# Shaping a nanobody against Jun a 3

The target is the pathogenesis-related 5 protein Jun a 3.0101 from Juniperus ashei: VKFDIKNQCGYTVWAAGLPGGGKRLDQGQTWTVNLAAGTASARFWGRTGCTFDASGKGSCQTGDCGGQLSCTVSGAVPATLAEYTQSDQDYYDVSLVDGFNIPLAINPTNAQCTAPACKADINAVCPSELKVDGGCNSACNVFKTDQYCCRNAYVDNCPATNYSKIFKNQCPQAYSYAKDDTATFACASGTDYSIVFCP

The starting binder is a 119-residue nanobody: QVQLQESGGGLVQPGGSLRLSCAASGFTLRDYLMSWVRQAPGEGREWVSSIEKGTGNTYYADSVKGRFTIARDNVKNTLYLLMDSLKSDDTAVYYCARISKRDGGIYSWGQGTQVTVSS

Predicted starting complex, target first:
């Protein structure tokens, strides 16, 4: 399965993937990542404000994955995620469960399949208690309660909150909290995709 | 509380037809990605068909394409699987499933309905 990851932002984005690693993308550049058949729980995101030395060590303002250019761990919150699993079908989503940093779209190459996006700049409407430089945390990231994170007693009964509704109002096609399952999409197994930052 | 109840299974001869129903309560079917899956004795789960929220785009496994039709009745909040030209290989317990999570996990499925295709 091929993912073409493109930066259409007016700033450099250091793309990241688990699996896949990472790559600096100046405006207009593309990174092609090939995922093995049957890959589960793949994640792609963008990092901003990065500085890396020649060995690929450094840091990023948002989405930093342990100071590595080529990620081997998840990025720091907040970060807008593109999530993908190849199973009996391809399942994919744009997720704001870990917050928002960069607008993002997932475009299946199969035109019959839905192309979800979060195109709004959620940073502009971020509540002050969730706001950080370059990003907007989810309530789960900040408050870490079972209710906001849909854990324990809330696993089977986890309604939207005033915080998640702020995200959902801006990006209706994205997960705004962990159980926002109206945001899951499917396509024929083994479809190729593009991911676009700042669509 | 989310509940899914499958019905309509039975014994049928090869070449026959059945219509499976899945009554949903506790949520609105139209808002979720819904699937039919089946499990033959001693085998793993096999995806059969899906219907997407909103647009209602439908997807089928190659083994059933052209023979099965997934449909949704939003007034009755019921998912259907119309099965035509049944073969012995279609013998299985059929489940409807509400798909959840980014990795295609199943949030809920019902008790299943048995379909047996034999002469």
């Amino acid at each position: 399965v091929k993912f073409d990851i493109k930066n259409q932002c007016g700033y450099t984005v250091w793309a990241a993937g688990l699996p896949g690693g990472g790559k600096r993308l100046d405006q207009g550049q593309t990174w092609t990542v090939n995922l093995a058949a049957g890959t589960a729980s793949a994640r792609f995101w963008g990092r901003t404000g990065c500085t890396f030395d020649a060995s690929g060590k450094g840091s990023c303002q948002t989405g930093d994955c342990g100071g590595q250019l080529s990620c081997t761990v998840s990025g720091a919150v907040p970060a807008t995620l593109a999530e993908y699993t190849q199973s009996d079908q391809d399942y994919y989503d744009v997720s704001l469960v870990d917050g928002f940093n960069i607008p993002l779209a997932i475009n299946p190459t199969n035109a019959q399949c839905t192309a979800p996006a979060c195109k709004a700049d959620i940073n502009a409407v971020c509540p002050s208690e969730l706001k950080v430089d370059g990003g907007c945390n989810s309530a789960c990231n900040v408050f870490k309660t079972d209710q906001y994170c849909c854990r324990n007693a809330y696993v089977d009964n986890c309604p939207a909150t005033n915080y998640s509704k702020i995200f959902k109002n801006q990006c209706p096609q994205a997960y705004s909290y962990a159980k926002d399952d109206t945001a899951t999409f499917a396509c024929a197994s083994g479809t190729d995709y593009s991911i676009v930052f700042c669509p | 509380q989310v509940q899914l109840q499958e019905s309509g299974g039975g014994l049928v001869q090869p070449g026959g037809s059945l219509r499976l129903s899945c009554a949903a309560s506790g949520f609105t079917l139209r808002d979720y990605l819904m699937s039919w899956v089946r499990q033959a004795p001693g085998e793993g789960r096999e995806w059969v068909s899906s219907i997407e929220k909103g647009t209602g785009n439908t997807y089928y496994a190659d083994s059933v394409k052209g023979r099965f039709t997934i449909a949704r009745d939003n007034v009755k909040n019921t998912l259907y699987l119309l099965m035509d030209s049944l073969k012995s290989d279609d013998t299985a317990v059929y489940y409807c499933a509400r798909i959840s999570k980014r990795d295609g996990g199943i949030y809920s499925w019902g008790q299943g309905t048995q379909v047996t295709v034999s002469s």

Numbering is sequential along each chain, with no antibody scheme. All structures here are computed, so every effect on binding is a prediction rather than a measurement.

The site combines strands and loops. Binder Leu33 lies on target strand residues Tyr91 and Ala186, while framework Trp47 rests on target Asp88 and Gln89. CDR2 hydrogen-bonds to target Gln89, Gln112, Thr114 and Thr182. Binder Tyr32, Arg98 and Ser100 gather around target Asp181, and binder Arg102 pairs with target Glu83. Each variant is built on the template, meaning the best design so far.

## 1. L33V/E52T

This variant is predicted to bind less avidly than the template. The shorter Val33 keeps target Ala186 but no longer reaches Tyr91, and binder Thr52 loses the hydrogen bond to target Thr114. Binder Tyr59 picks up some packing, apparently too little to compensate.

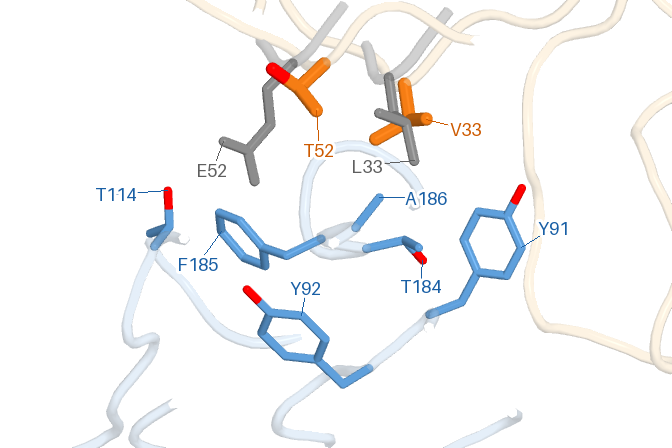
L33V/E52T near target Tyr91, Thr114 and Ala186, with old side chains gray, new ones orange and target residues blue. Dashes in these pictures mark polar contacts in a single prediction; the description keeps to bonds found in a majority of the models.

## 2. S50N/K53T/K101Y

The predicted call here is sharply reduced binding. Binder Asn50 still bonds to target Gln89, but the swap at 53 gives up target Thr182 and Phe185. The new Tyr101 settles against target Glu83, Tyr84, Thr85 and Tyr91. Crowding an acidic group with a ring may be costly, though no single swap can be blamed.

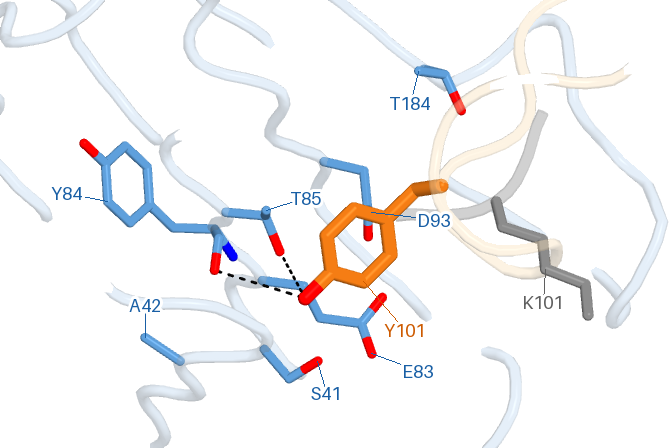
K101Y beside target Glu83, Tyr84 and Thr85.

## 3. Y32K/S100R/D103L

In a word, the prediction is worse, and by a wide margin. In the template, binder Tyr32 and Ser100 hold target Asp181, and binder Asp103 touches target Thr85. The variant cannot be placed reliably on the target, so a disturbed fit around Asp181 is only a guess.

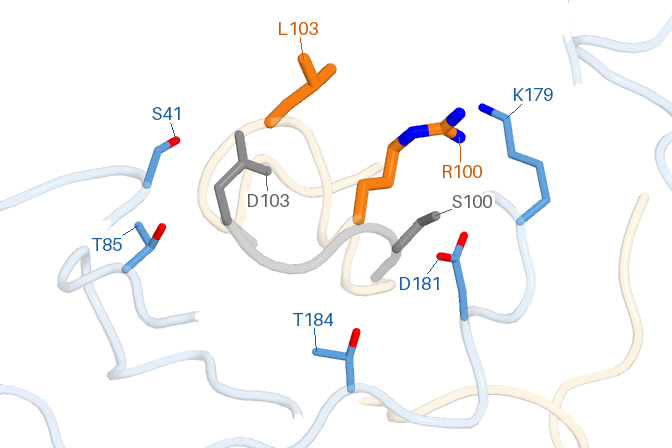
S100R/D103L with target Thr85, Lys179 and Asp181.

## 4. Y32H

Given Y32H, the binder is expected to bind less well. Histidine lies against target Asp181 and Thr182 just as tyrosine does, so the contacts do not explain the loss. Perhaps the larger ring covers this loop better.

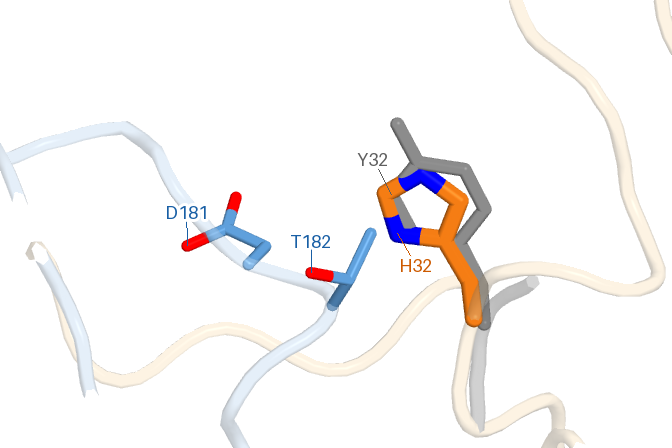
Y32H against target Asp181 and Thr182.

## 5. Y59M/G104Y

With these swaps, modeled association is on par with the template. Both positions previously just graze the target; now Met59 meets target Gln89, and Tyr104 hydrogen-bonds to target Ser41. Binder Asn57 loses its bond to the target Gln112 backbone, which may cancel the gains. The starting design remains the template.

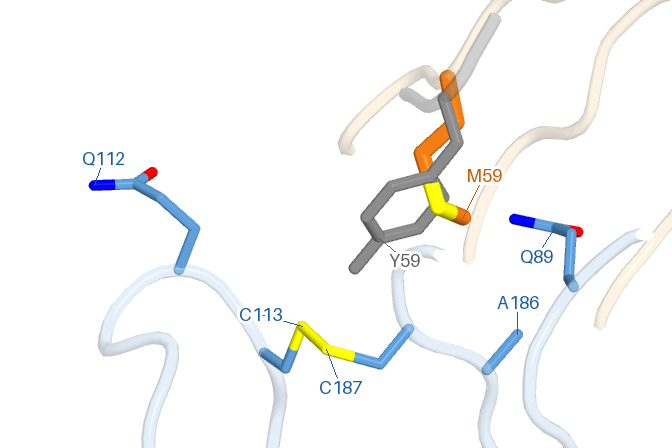
Y59M near target Gln89, Gln112 and Ala186.

## 6. R30G/E52Q/T55S

This variant is predicted to bind more avidly than the template. Binder positions 30 and 55 make no lasting contact before or after. Position 52 trades a hydrogen bond with target Thr114 for packing against Phe185, and binder Tyr107 reaches target Lys179. A neutral amide plausibly suits an aromatic neighbor better than a carboxylate does, but that swap is not isolated. All three carry forward.

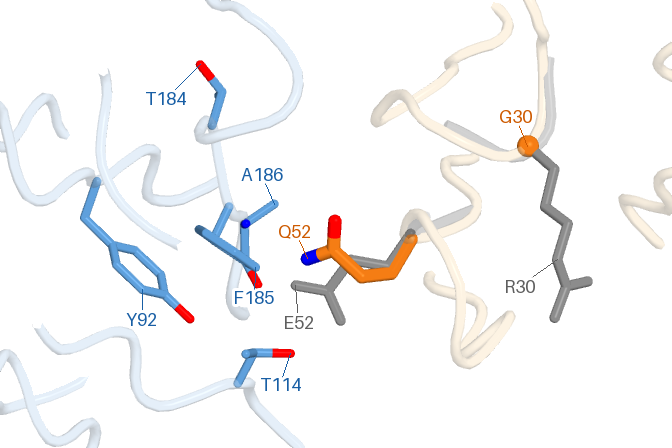
E52Q/R30G with target Thr114, Phe185 and Ala186.

## 7. D103E

The computed call on D103E is reduced binding. Where aspartate only brushes target Lys179, the longer glutamate forms a salt bridge, but it also approaches target Asp181, and binder Tyr107 leaves the lysine. In this setting the costs may outweigh the new ion pair.

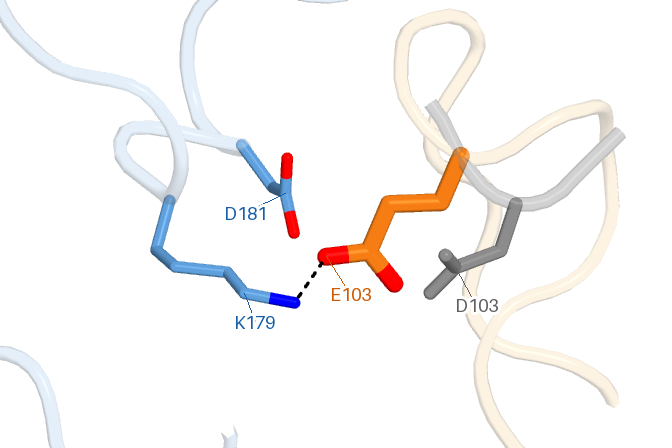
D103E with target Lys179 and Asp181.

## 8. K53P/K101A

The one-word prediction for this pair is worse. Binder Pro53 keeps target Phe185 but loses the bond to the Thr182 backbone, and binder Gln52 slips off that phenylalanine. Binder Ala101 nestles against target Tyr91, Tyr92 and Thr184, where lysine made only glancing contact. The contacts suggest that the trouble lies in CDR2.

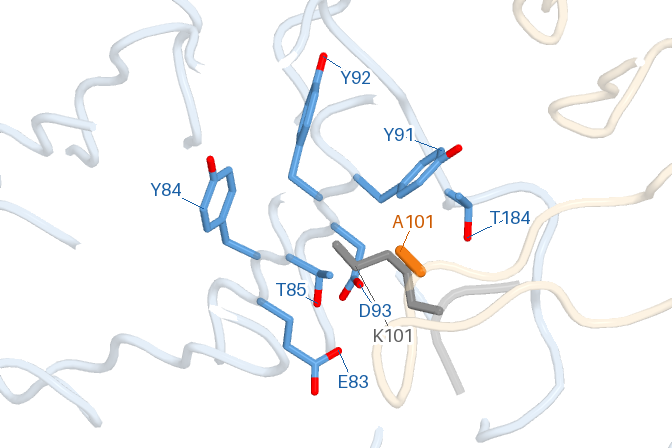
K101A among target Tyr91, Tyr92 and Thr184.

## 9. S50H/Q52Y/K101I

Given these swaps, the binder is expected to bind far worse. They replace binder Ser50, which bonds to target Gln89, Gln52, which lies on target Phe185, and the loosely engaged Lys101. No trustworthy pose emerges. The new rings may overcrowd CDR2, but there are no contacts to check that against.

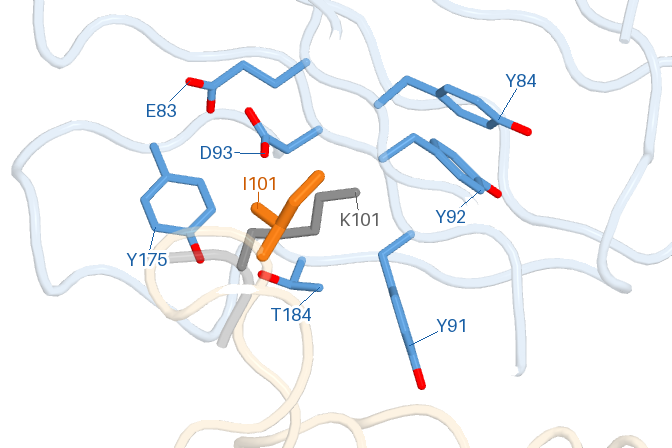
K101I with target Glu83, Asp93, Tyr175 and Thr184.

## 10. Q52E/K101A

For this pair, predicted association is about level with the template, which stays. Binder Glu52 leaves target Phe185 and returns to Thr114. Binder Ala101 sits against target Tyr91 and Thr184, bonding to the latter through its own backbone. A loss at 52 could be masking a gain at 101.

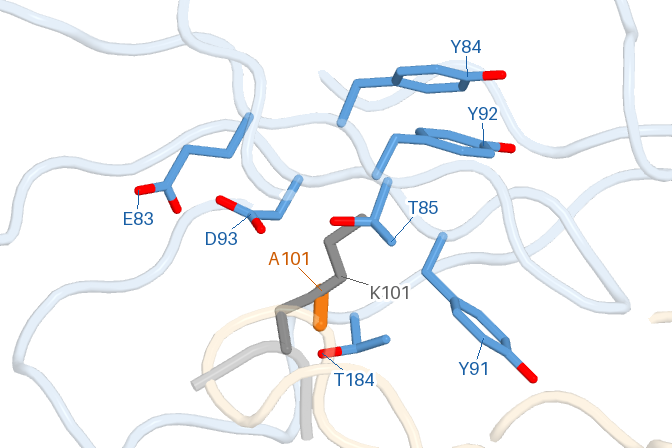
K101A near target Tyr91 and Thr184.

## 11. K101A/D103E

This variant is modeled as binding more avidly than the template. Binder Ala101 again engages target Thr184, Glu103 forms a salt bridge to target Lys179, and the intervening Arg102 settles on target Val97 and Tyr175. Since D103E alone is unfavorable, alanine appears to make the difference, perhaps by letting CDR3 seat more closely. Both swaps join the template.

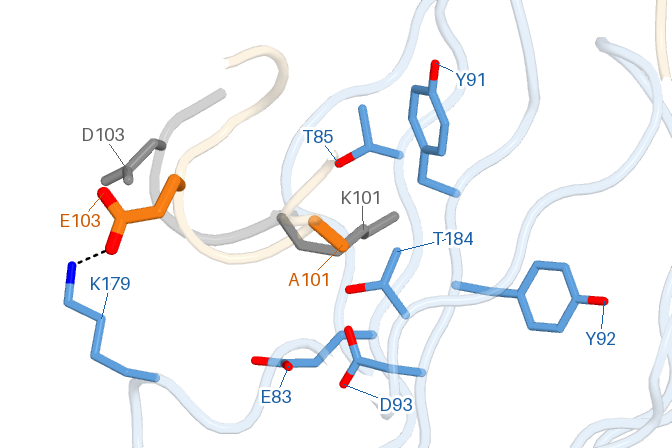
K101A/D103E with target Lys179 and Thr184.

## 12. G30S/Q52E

Here the predicted call is weaker binding. Binder position 30 stays clear of the target, while Glu52 again exchanges target Phe185 for Thr114. Binder Lys53 also comes off that phenylalanine, and binder Tyr59 loses a bond to the target Ala186 backbone. The charge at 52 is the likelier cause.

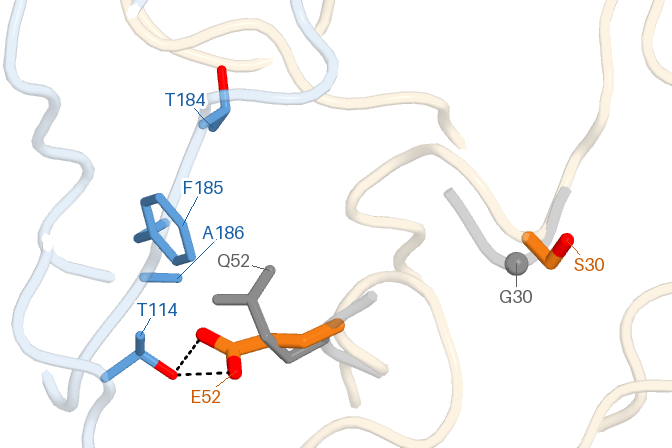
Q52E/G30S with target Thr114, Phe185 and Ala186.

## 13. N57S

Summed up in a word, N57S is predicted to be worse. Serine seems too short to keep asparagine's hydrogen bond to the target Gln112 backbone. The effect spreads: binder Tyr59 releases target Ala186, and binder Glu103 loses its salt bridge to target Lys179.

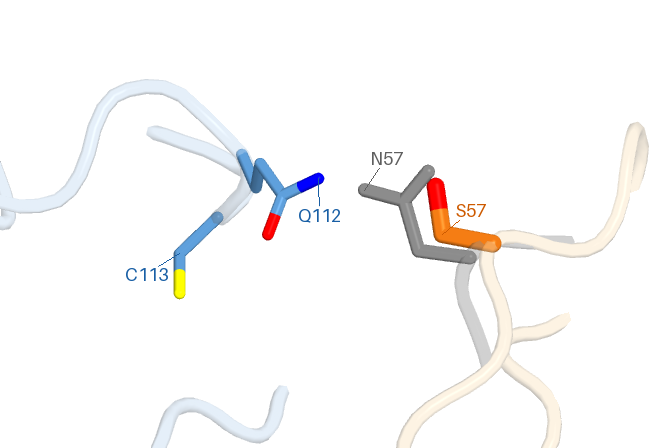
N57S beside target Gln112 and Cys113.

## 14. Q52E/K53A/E103D

With these swaps, the binder is expected to hold the target less well. Binder Glu52 turns back to target Thr114, and Ala53 gives up target Thr182 and Phe185. Binder Asp103 keeps the bridge to target Lys179 but lies near the like charge of Asp181. Binder Asn57 and Tyr59 lose their previous bonds to the target backbone, although others form. The swaps' shares cannot be separated.

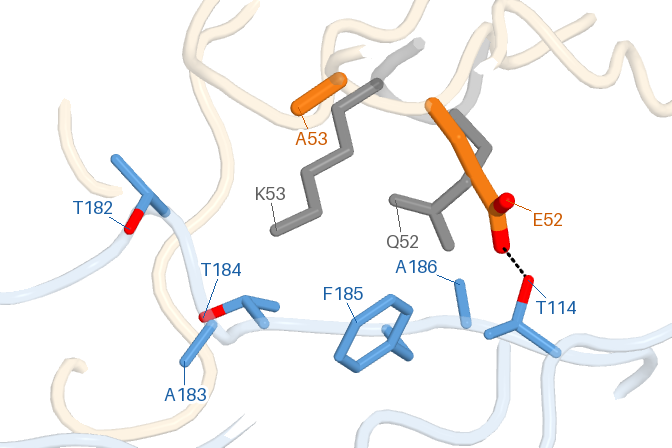
Q52E/K53A with target Thr114, Thr182 and Phe185.

## 15. K53G

For the binder carrying K53G, computed association is favored over the template. Glycine abandons lysine's contacts with target Thr182 and Phe185, yet neighboring binder Gln52 gains hydrogen bonds to the backbone of target Thr184 and Ala186. Extra room or backbone freedom probably lets the glutamine settle. Threonine, proline and alanine at 53 appear only alongside other swaps, so we cannot tell whether glycine is uniquely suited. K53G carries forward.

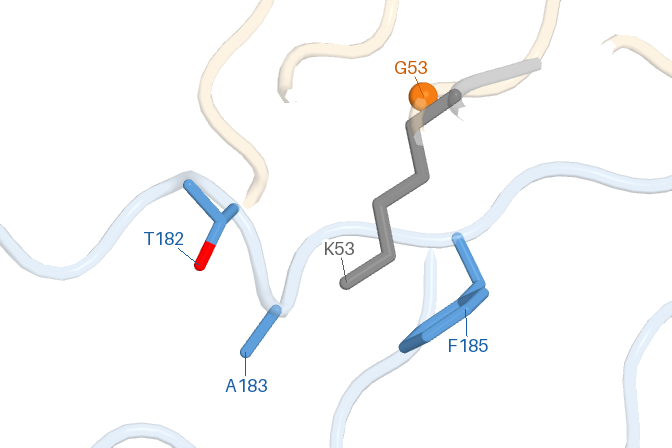
K53G near target Thr182, Ala183 and Phe185.

## 16. E103D

This variant is predicted to bind about as well as the template. Aspartate keeps the salt bridge to target Lys179, though it lies near Asp181, and binder Leu33 and Ala101 lose packing on target Thr184. Either acid seems to serve in this background, and the template retains Glu103.

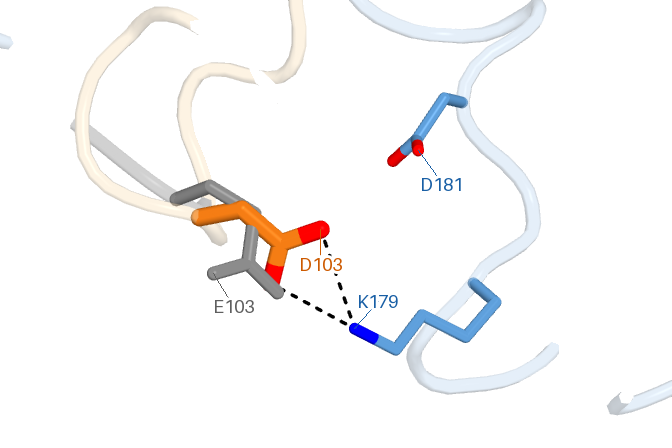
E103D with target Lys179 and Asp181.

## The final design and what the target favors

The best design is variant 15, which carries R30G/E52Q/K53G/T55S/K101A/D103E and is predicted to bind far better than the start: QVQLQESGGGLVQPGGSLRLSCAASGFTLGDYLMSWVRQAPGEGREWVSSIQGGSGNTYYADSVKGRFTIARDNVKNTLYLLMDSLKSDDTAVYYCARISAREGGIYSWGQGTQVTVSS

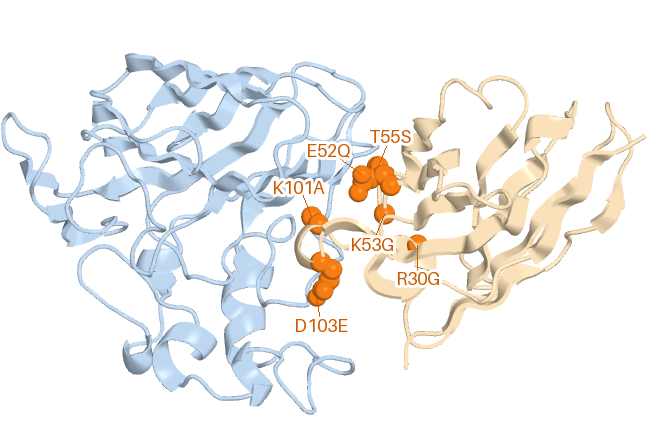
The final complex, with the target pale blue, the binder pale orange and side chains that differ from the start as orange spheres.

The predictions favor a binder that fits closely along target Thr184 to Ala186. On the binder, that means leucine at 33, a neutral glutamine at 52 to bond with the target backbone, glycine beside it at 53, and a small alanine at 101. Binder Asn57 and Tyr59 add bonds to the target backbone, while Trp47 and Ser50 hold the target's Gln89 loop.

The modeled interface also pairs charges: binder Arg98 with target Asp181, binder Arg102 with target Glu83, and either acid at 103 with target Lys179. The arginines are never varied, so their value is inferred from contacts alone. Over target Asp181, tyrosine is preferred to histidine at binder position 32.

The predictions argue against shortening binder Asn57 or placing Glu103 alongside Lys101. Less directly, they disfavor a negative charge at 52 and combinations that put bulkier side chains at 50, 52, 100 or 101. Added contacts alone are a poor guide here, since removing a side chain can improve the modeled fit of its neighbor.